Nanobody binder for a Leptonema illini DNA polymerase beta domain protein

The target is the DNA polymerase beta domain protein region from Leptonema illini.

Target sequence: MTLEAEARKRMVACLTETPIESAYLFGSYATGQAEADSDVDILVKLPPEVNLLQLAKIKRSLEKATGKRVDLLTEEGIAPDIRPFVNRQKILIYERHR

Starting nanobody, numbered sequentially along the chain: QVQLVESGGGSVQPGESLRLSCQASGRPISAGLVAWYRQAPGKQRELVARIFGPSLITYGDSAWGRFTISRDNTRNTVYLQMTSLNVEDTAVYYCNGEFLSDDDGDLVYEYWGRGTQVTVSS

Every structure and binding outcome here is a prediction from a modeled interface, not a measurement.

The first candidate changes Arg50 to Asp and Ser55 to Asp in the binder's CDR2. With these edits included, the binder is predicted to underperform the starting sequence by far. Originally, Arg50 hydrogen-bonds to the backbone of target Pro48 and Val50, and Ser55 pairs backbones with target Thr74. The variant cannot be placed reliably on the target, and the two edits' effects cannot be separated.

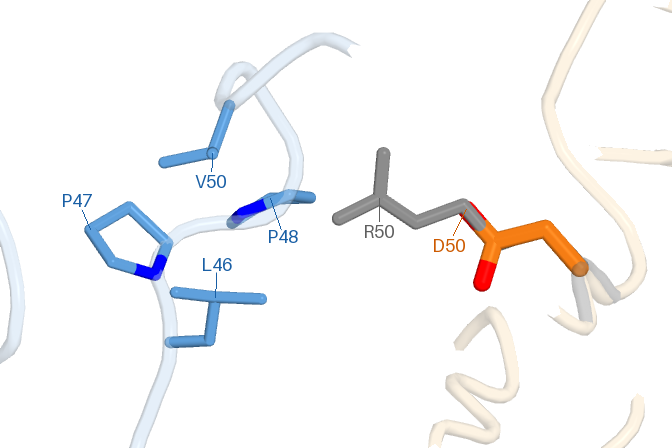
Arg50 to Asp, overlaid on the starting pose near target Pro48 and Val50, with the old side chain gray, the new one orange and target residues blue. The close-ups each come from a single predicted structure, whose polar contacts are dashed; the text goes by what most predictions agree on, which may be fewer bonds.

Under Thr58 to Leu in CDR2 and Asp106 to Glu in CDR3, predicted affinity goes up. Thr58 only grazes target Glu76, while leucine also brushes target Leu46, Pro47, Pro48 and Thr74. Either acid at binder position 106 just reaches target Leu53. Binder Ser55 gains a hydrogen bond to the backbone of target Leu72. Leucine may suit its largely nonpolar surroundings, but neither edit can be credited alone. Both enter the parent sequence, the best design so far, on which new candidates are built.

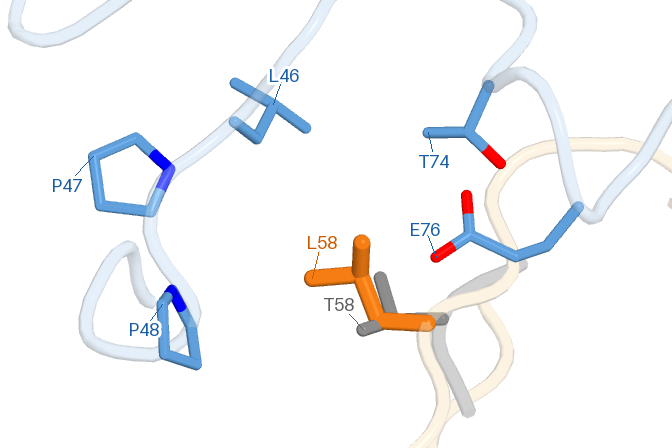
Thr58 to Leu, with target Leu46, Pro47, Pro48, Thr74 and Glu76.

Val108 to Leu in CDR3: a predicted improvement. Valine rests against target Leu53, whereas the longer leucine lies against target Asn51, which binder Glu98 now contacts too. The gain plausibly reflects a closer fit around that asparagine. Leu108 joins the parent sequence.

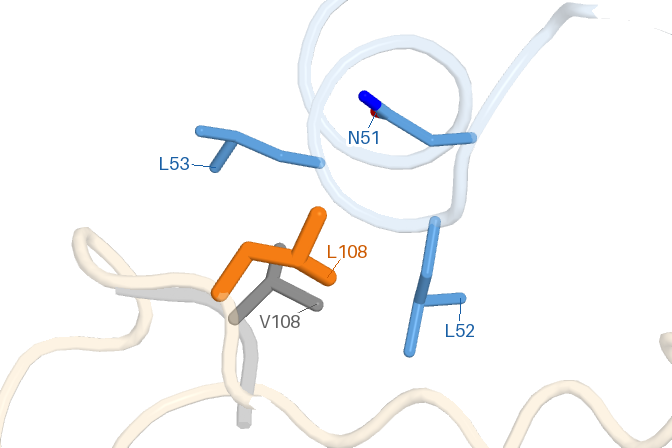
Val108 to Leu, with target Asn51, Leu52 and Leu53.

The Arg50 to Leu variant is predicted to bind far less tightly than the parent sequence. Arginine donates hydrogen bonds to the backbone of target Pro48 and Val50. Leucine cannot, and only skims target Val50 and Leu55. Binder Leu108 also leaves target Asn51. New contacts from binder Leu56 and Gly105 do not compensate, which suggests that this target loop needs a long hydrogen-bond donor.

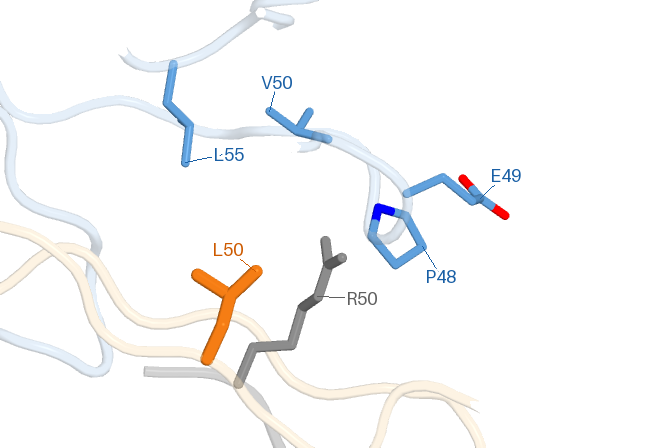
Arg50 to Leu, with target Pro48, Glu49, Val50 and Leu55.

An edit is made in CDR2: Tyr59 to Arg. The computed outcome is essentially no change. Both side chains lie against target Glu76, and arginine adds a salt bridge to it, while binder Leu47 and Leu56 gain packing. The charge pair may do little more than repay the cost of shedding water. The parent sequence keeps tyrosine.

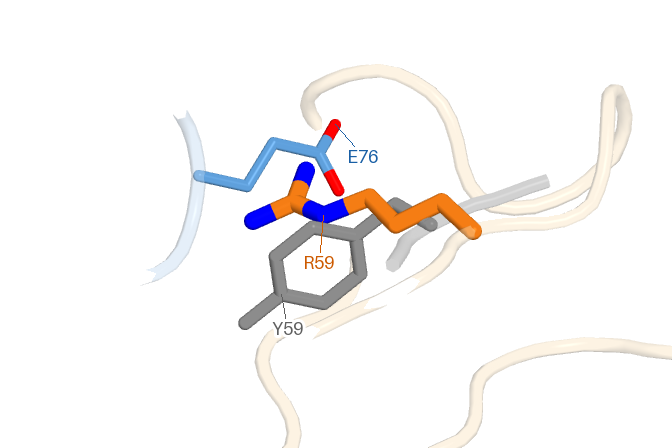
Tyr59 to Arg, with target Glu76.

With Gly105 to Trp in CDR3, the modeled grip on the target is about as tight as before. Glycine has glancing contact with target Leu53 and Arg60, and tryptophan only with Leu53. The large ring apparently finds little surface to cover, and it is not carried forward.

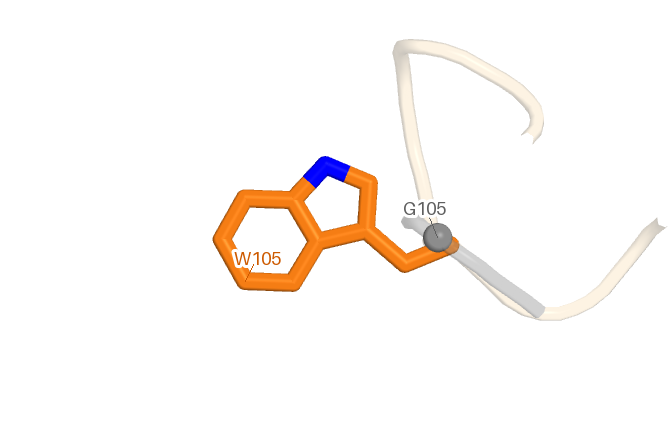
Gly105 to Trp, with no target residue near enough to draw.

When Ala31 to Thr in CDR1 and Leu100 to Ala in CDR3 are included, the binder is expected to underperform the parent sequence. Binder position 31 hardly reaches target Leu52 either way. Leu100 sits against target Leu52 and Leu53, which alanine only grazes, although binder Leu108 picks up both. Lost hydrophobic bulk at position 100 is the likelier cause, but it is not tested alone.

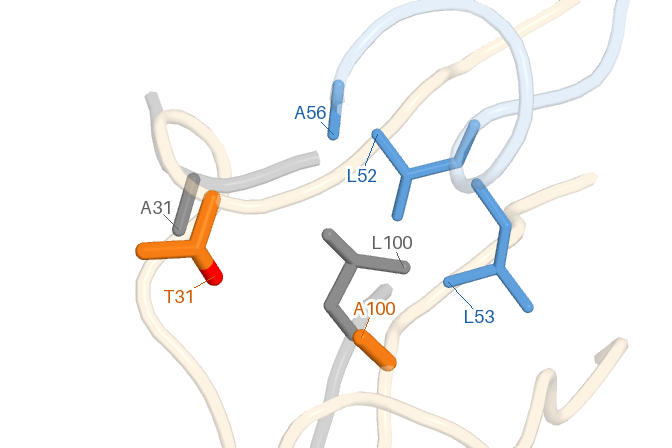
Leu100 to Ala and Ala31 to Thr, with target Leu52, Leu53 and Ala56.

Under Phe99 to Gly and Glu106 to Val, both in CDR3, predicted affinity goes down sharply. Binder position 99 stays marginal to target Leu52, and position 106 loses only a faint contact with target Arg60. These contacts do not explain the drop. Replacing an aromatic ring with flexible glycine might loosen the loop itself.

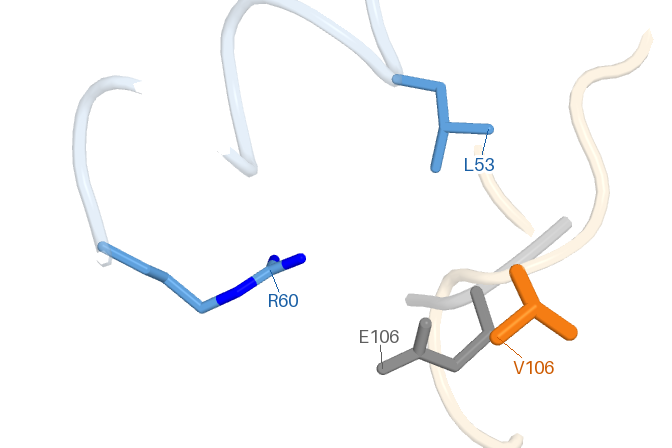
Glu106 to Val, with target Leu53 and Arg60.

Leu58 to Phe with Leu108 to Phe: a predicted impairment. Phe58 presses against target Leu46, Pro48, Val50 and Thr74, in a region that leucine only brushes. Phe108 keeps target Asn51 and adds Leu53. More contact therefore does not ensure a better outcome, perhaps because one or both rigid rings fit only with strain.

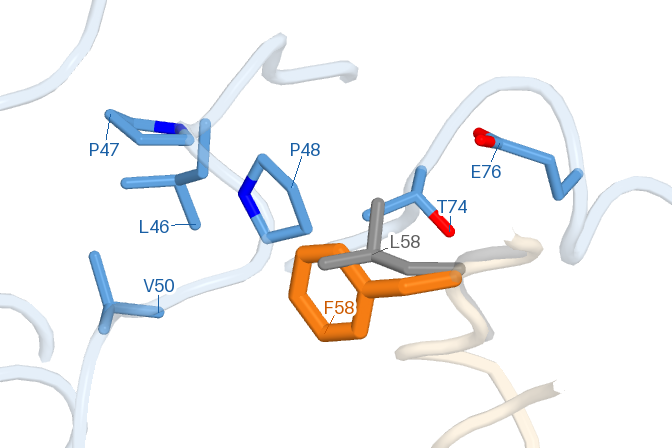
Leu58 to Phe, with target Leu46, Pro48, Val50 and Thr74.

The candidate combining Leu100 to Ala and Glu106 to Asp is predicted to bind much less tightly than the parent sequence. Alanine again gives up close packing with target Leu52 and Leu53, and binder Leu108 again takes it up. The shorter Asp106 no longer grazes target Arg60. The loss exceeds that of the earlier Ala100 candidate, hinting that glutamate's reach is useful, though the two also differ at binder position 31.

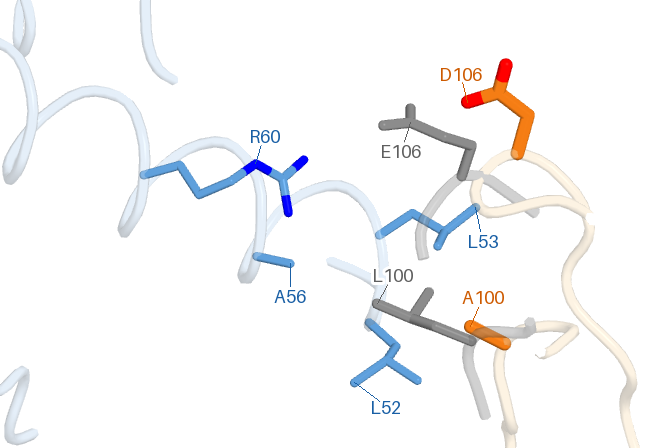
Leu100 to Ala and Glu106 to Asp, with target Leu52, Leu53, Ala56 and Arg60.

Two edits are made to the binder: Leu56 to Glu and Glu106 to Val. The computed outcome is a decline. In CDR2, Leu56 lies across target strand residues Leu72 and Leu73, while glutamate holds only Leu72. Val106 loses the light touch on target Arg60, and binder Leu58 gains packing with target Pro48. A charge probably suits the hydrophobic strand poorly, but either edit could contribute.

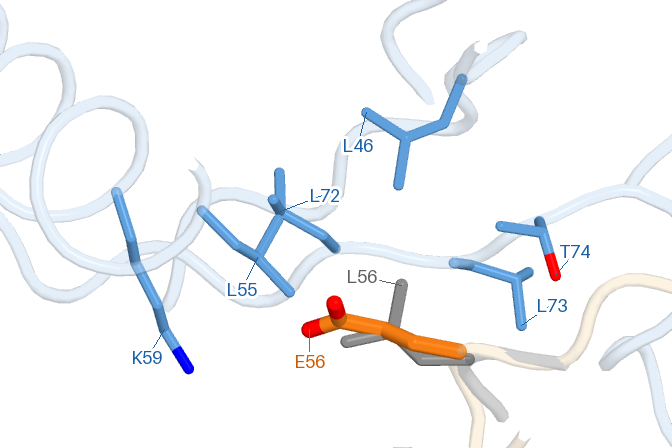
Leu56 to Glu, with target Leu55, Lys59, Leu72, Leu73 and Thr74.

With Ile57 to Arg in CDR2 and Phe99 to Lys in CDR3, the modeled grip is far looser than before. In the parent sequence, Ile57 hydrogen-bonds through its backbone to target Thr74 and nestles against Glu76 and Gly77, while binder Phe99 scarcely meets the target. No dependable bound arrangement emerges for the variant. Either new charge might disrupt packing, at the interface or within the nanobody.

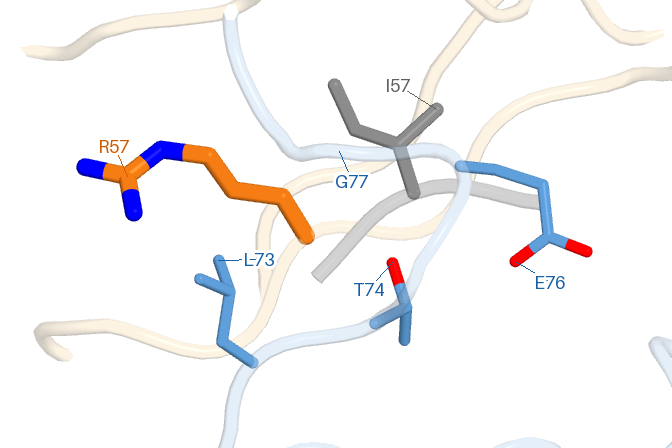
Ile57 to Arg, with target Leu73, Thr74, Glu76 and Gly77.

As long as it carries Phe52 to Leu in CDR2, the binder is expected to fall far short of the parent sequence. The phenylalanine ring rests on Leu55 in a target helix, and without it the binder's placement becomes uncertain. Since this edit stands alone and keeps the site hydrophobic, the ring's size or flat shape seems to matter.

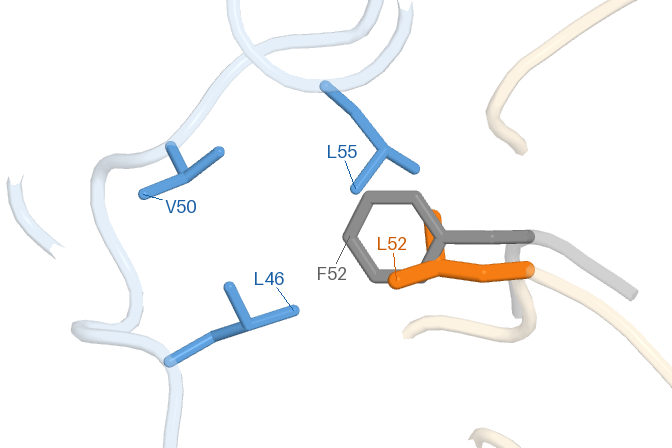
Phe52 to Leu, overlaid on the parent pose, with target Leu46, Val50 and Leu55.

Under Gly53 to Thr and Ser55 to Asn, both in CDR2, predicted affinity goes up. Thr53 lightly touches target Leu72, where glycine has no steady contact. Asn55 retains serine's packing with target Leu73 and backbone pairing with Thr74, but trades a further bond to Thr74 for one to the backbone of target Gly77. Binder Leu56 adds packing with target Leu55 and Thr74. The longer amide may seat the loop better, although threonine could share the credit. Both edits enter the parent sequence.

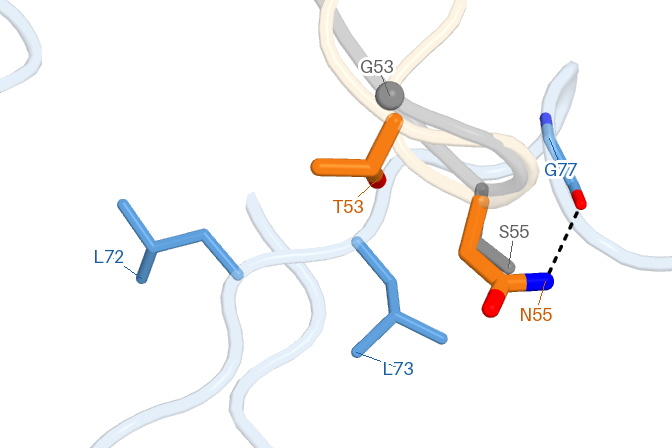
Ser55 to Asn and Gly53 to Thr, with target Leu72, Leu73 and Gly77.

Asn55 to Val with Ile57 to His: a predicted impairment. Val55 preserves the backbone pairing with target Thr74, but its nonpolar side chain cannot bond to target Gly77. His57 keeps isoleucine's contacts, while binder Leu56 slips off target Leu55. The missing hydrogen bond is a reasonable explanation, though histidine may have its own cost.

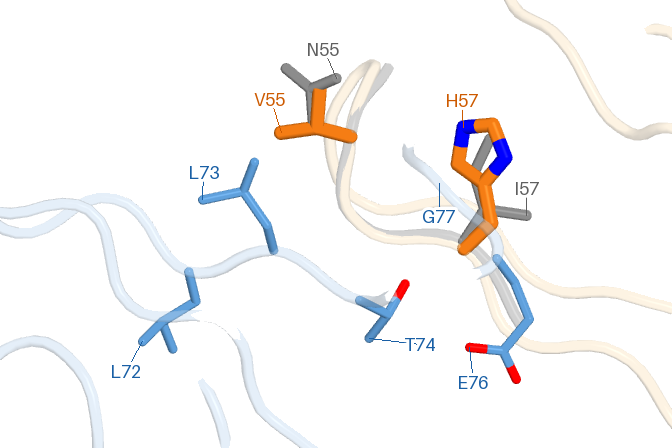
Asn55 to Val and Ile57 to His, with target Leu73, Thr74, Glu76 and Gly77.

The variant with Ile57 to Ala and Glu98 to Leu is predicted to bind far less tightly than the parent sequence. In CDR3, Glu98 fits against target Asn51 and Leu52 and accepts a hydrogen bond from the latter's backbone. Leucine's side chain cannot do that, and alanine offers little bulk to target Glu76 and Gly77. Both losses may count, but the modeled complex is too uncertain to show new contacts.

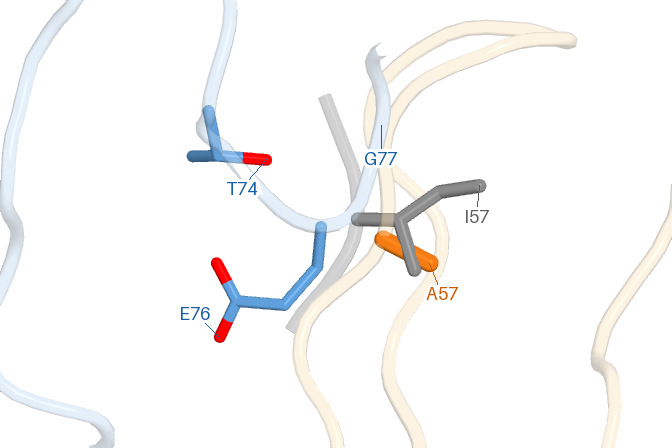
Ile57 to Ala, overlaid on the parent pose, with target Thr74, Glu76 and Gly77.

An edit is made in CDR1: Leu33 to Val. The computed outcome is a decline. Valine still contacts target Leu52, but binder Asn55 loses its bond to target Gly77, and binder Ile57 comes away from target Glu76. The shorter side chain may shift how the nanobody sits, with effects reaching CDR2.

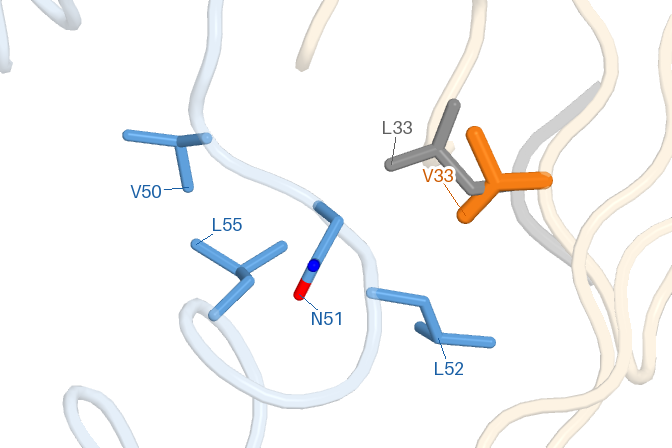
Leu33 to Val, with target Val50, Asn51, Leu52 and Leu55.

With Leu33 to Phe and Leu100 to Pro, the modeled grip is much looser than before. Both binder leucines lean on target Leu52 in the parent sequence, and Leu100 also covers target Leu53. The variant has no trustworthy bound position. The ring might crowd the site, proline might distort CDR3, or both.

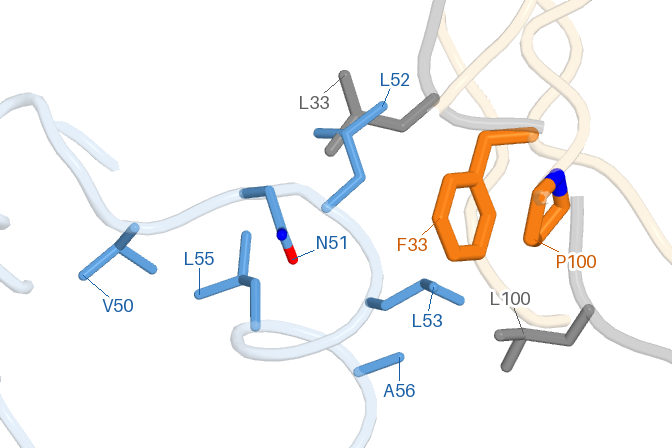
Leu33 to Phe and Leu100 to Pro, with target Asn51, Leu52, Leu53 and Leu55.

The best design overall carries Gly53 to Thr, Ser55 to Asn, Thr58 to Leu, Asp106 to Glu and Val108 to Leu. It is predicted to bind far better than the starting nanobody, and its interface is modeled with confidence.

Final sequence: QVQLVESGGGSVQPGESLRLSCQASGRPISAGLVAWYRQAPGKQRELVARIFTPNLILYGDSAWGRFTISRDNTRNTVYLQMTSLNVEDTAVYYCNGEFLSDDDGELLYEYWGRGTQVTVSS

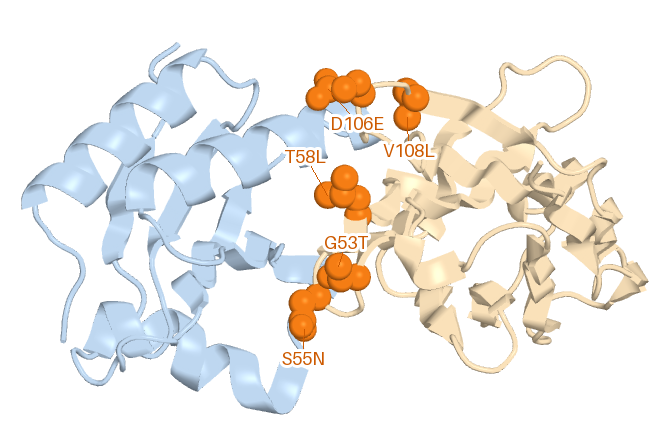
The final complex, with the target pale blue, the binder pale orange and side chains that differ from the start as orange spheres.

The predictions favor a binder that covers this target's leucines and hydrogen-bonds to the backbone nearby. For packing, they favor binder Leu33 and Leu100 and the aromatic Phe52 against target helix residues Leu52, Leu53 and Leu55. Binder Leu56 and Ile57 follow the target from Leu72 to Gly77, and binder Leu108 meets target Asn51. For hydrogen bonding, they favor the long donor Arg50 toward target Pro48 and Val50, the acceptor Glu98 toward target Leu52, and the amide of Asn55 toward target Gly77, with the CDR2 backbone holding target Thr74. Binder Thr53, Leu58 and Glu106 are worth retaining despite their light contacts. The preferences at binder positions 33, 50, 52 and 108 have support from single edits, while the rest are inferred from pairs.

The predictions argue against shrinking the central hydrophobic side chains, making them charged, or replacing hydrogen-bonding side chains with nonpolar ones. They also disfavor enlarging binder positions 58 and 108 together to phenylalanine, and suggest caution in removing Phe99. A salt bridge at binder position 59 or added bulk at 105 brings no clear predicted benefit.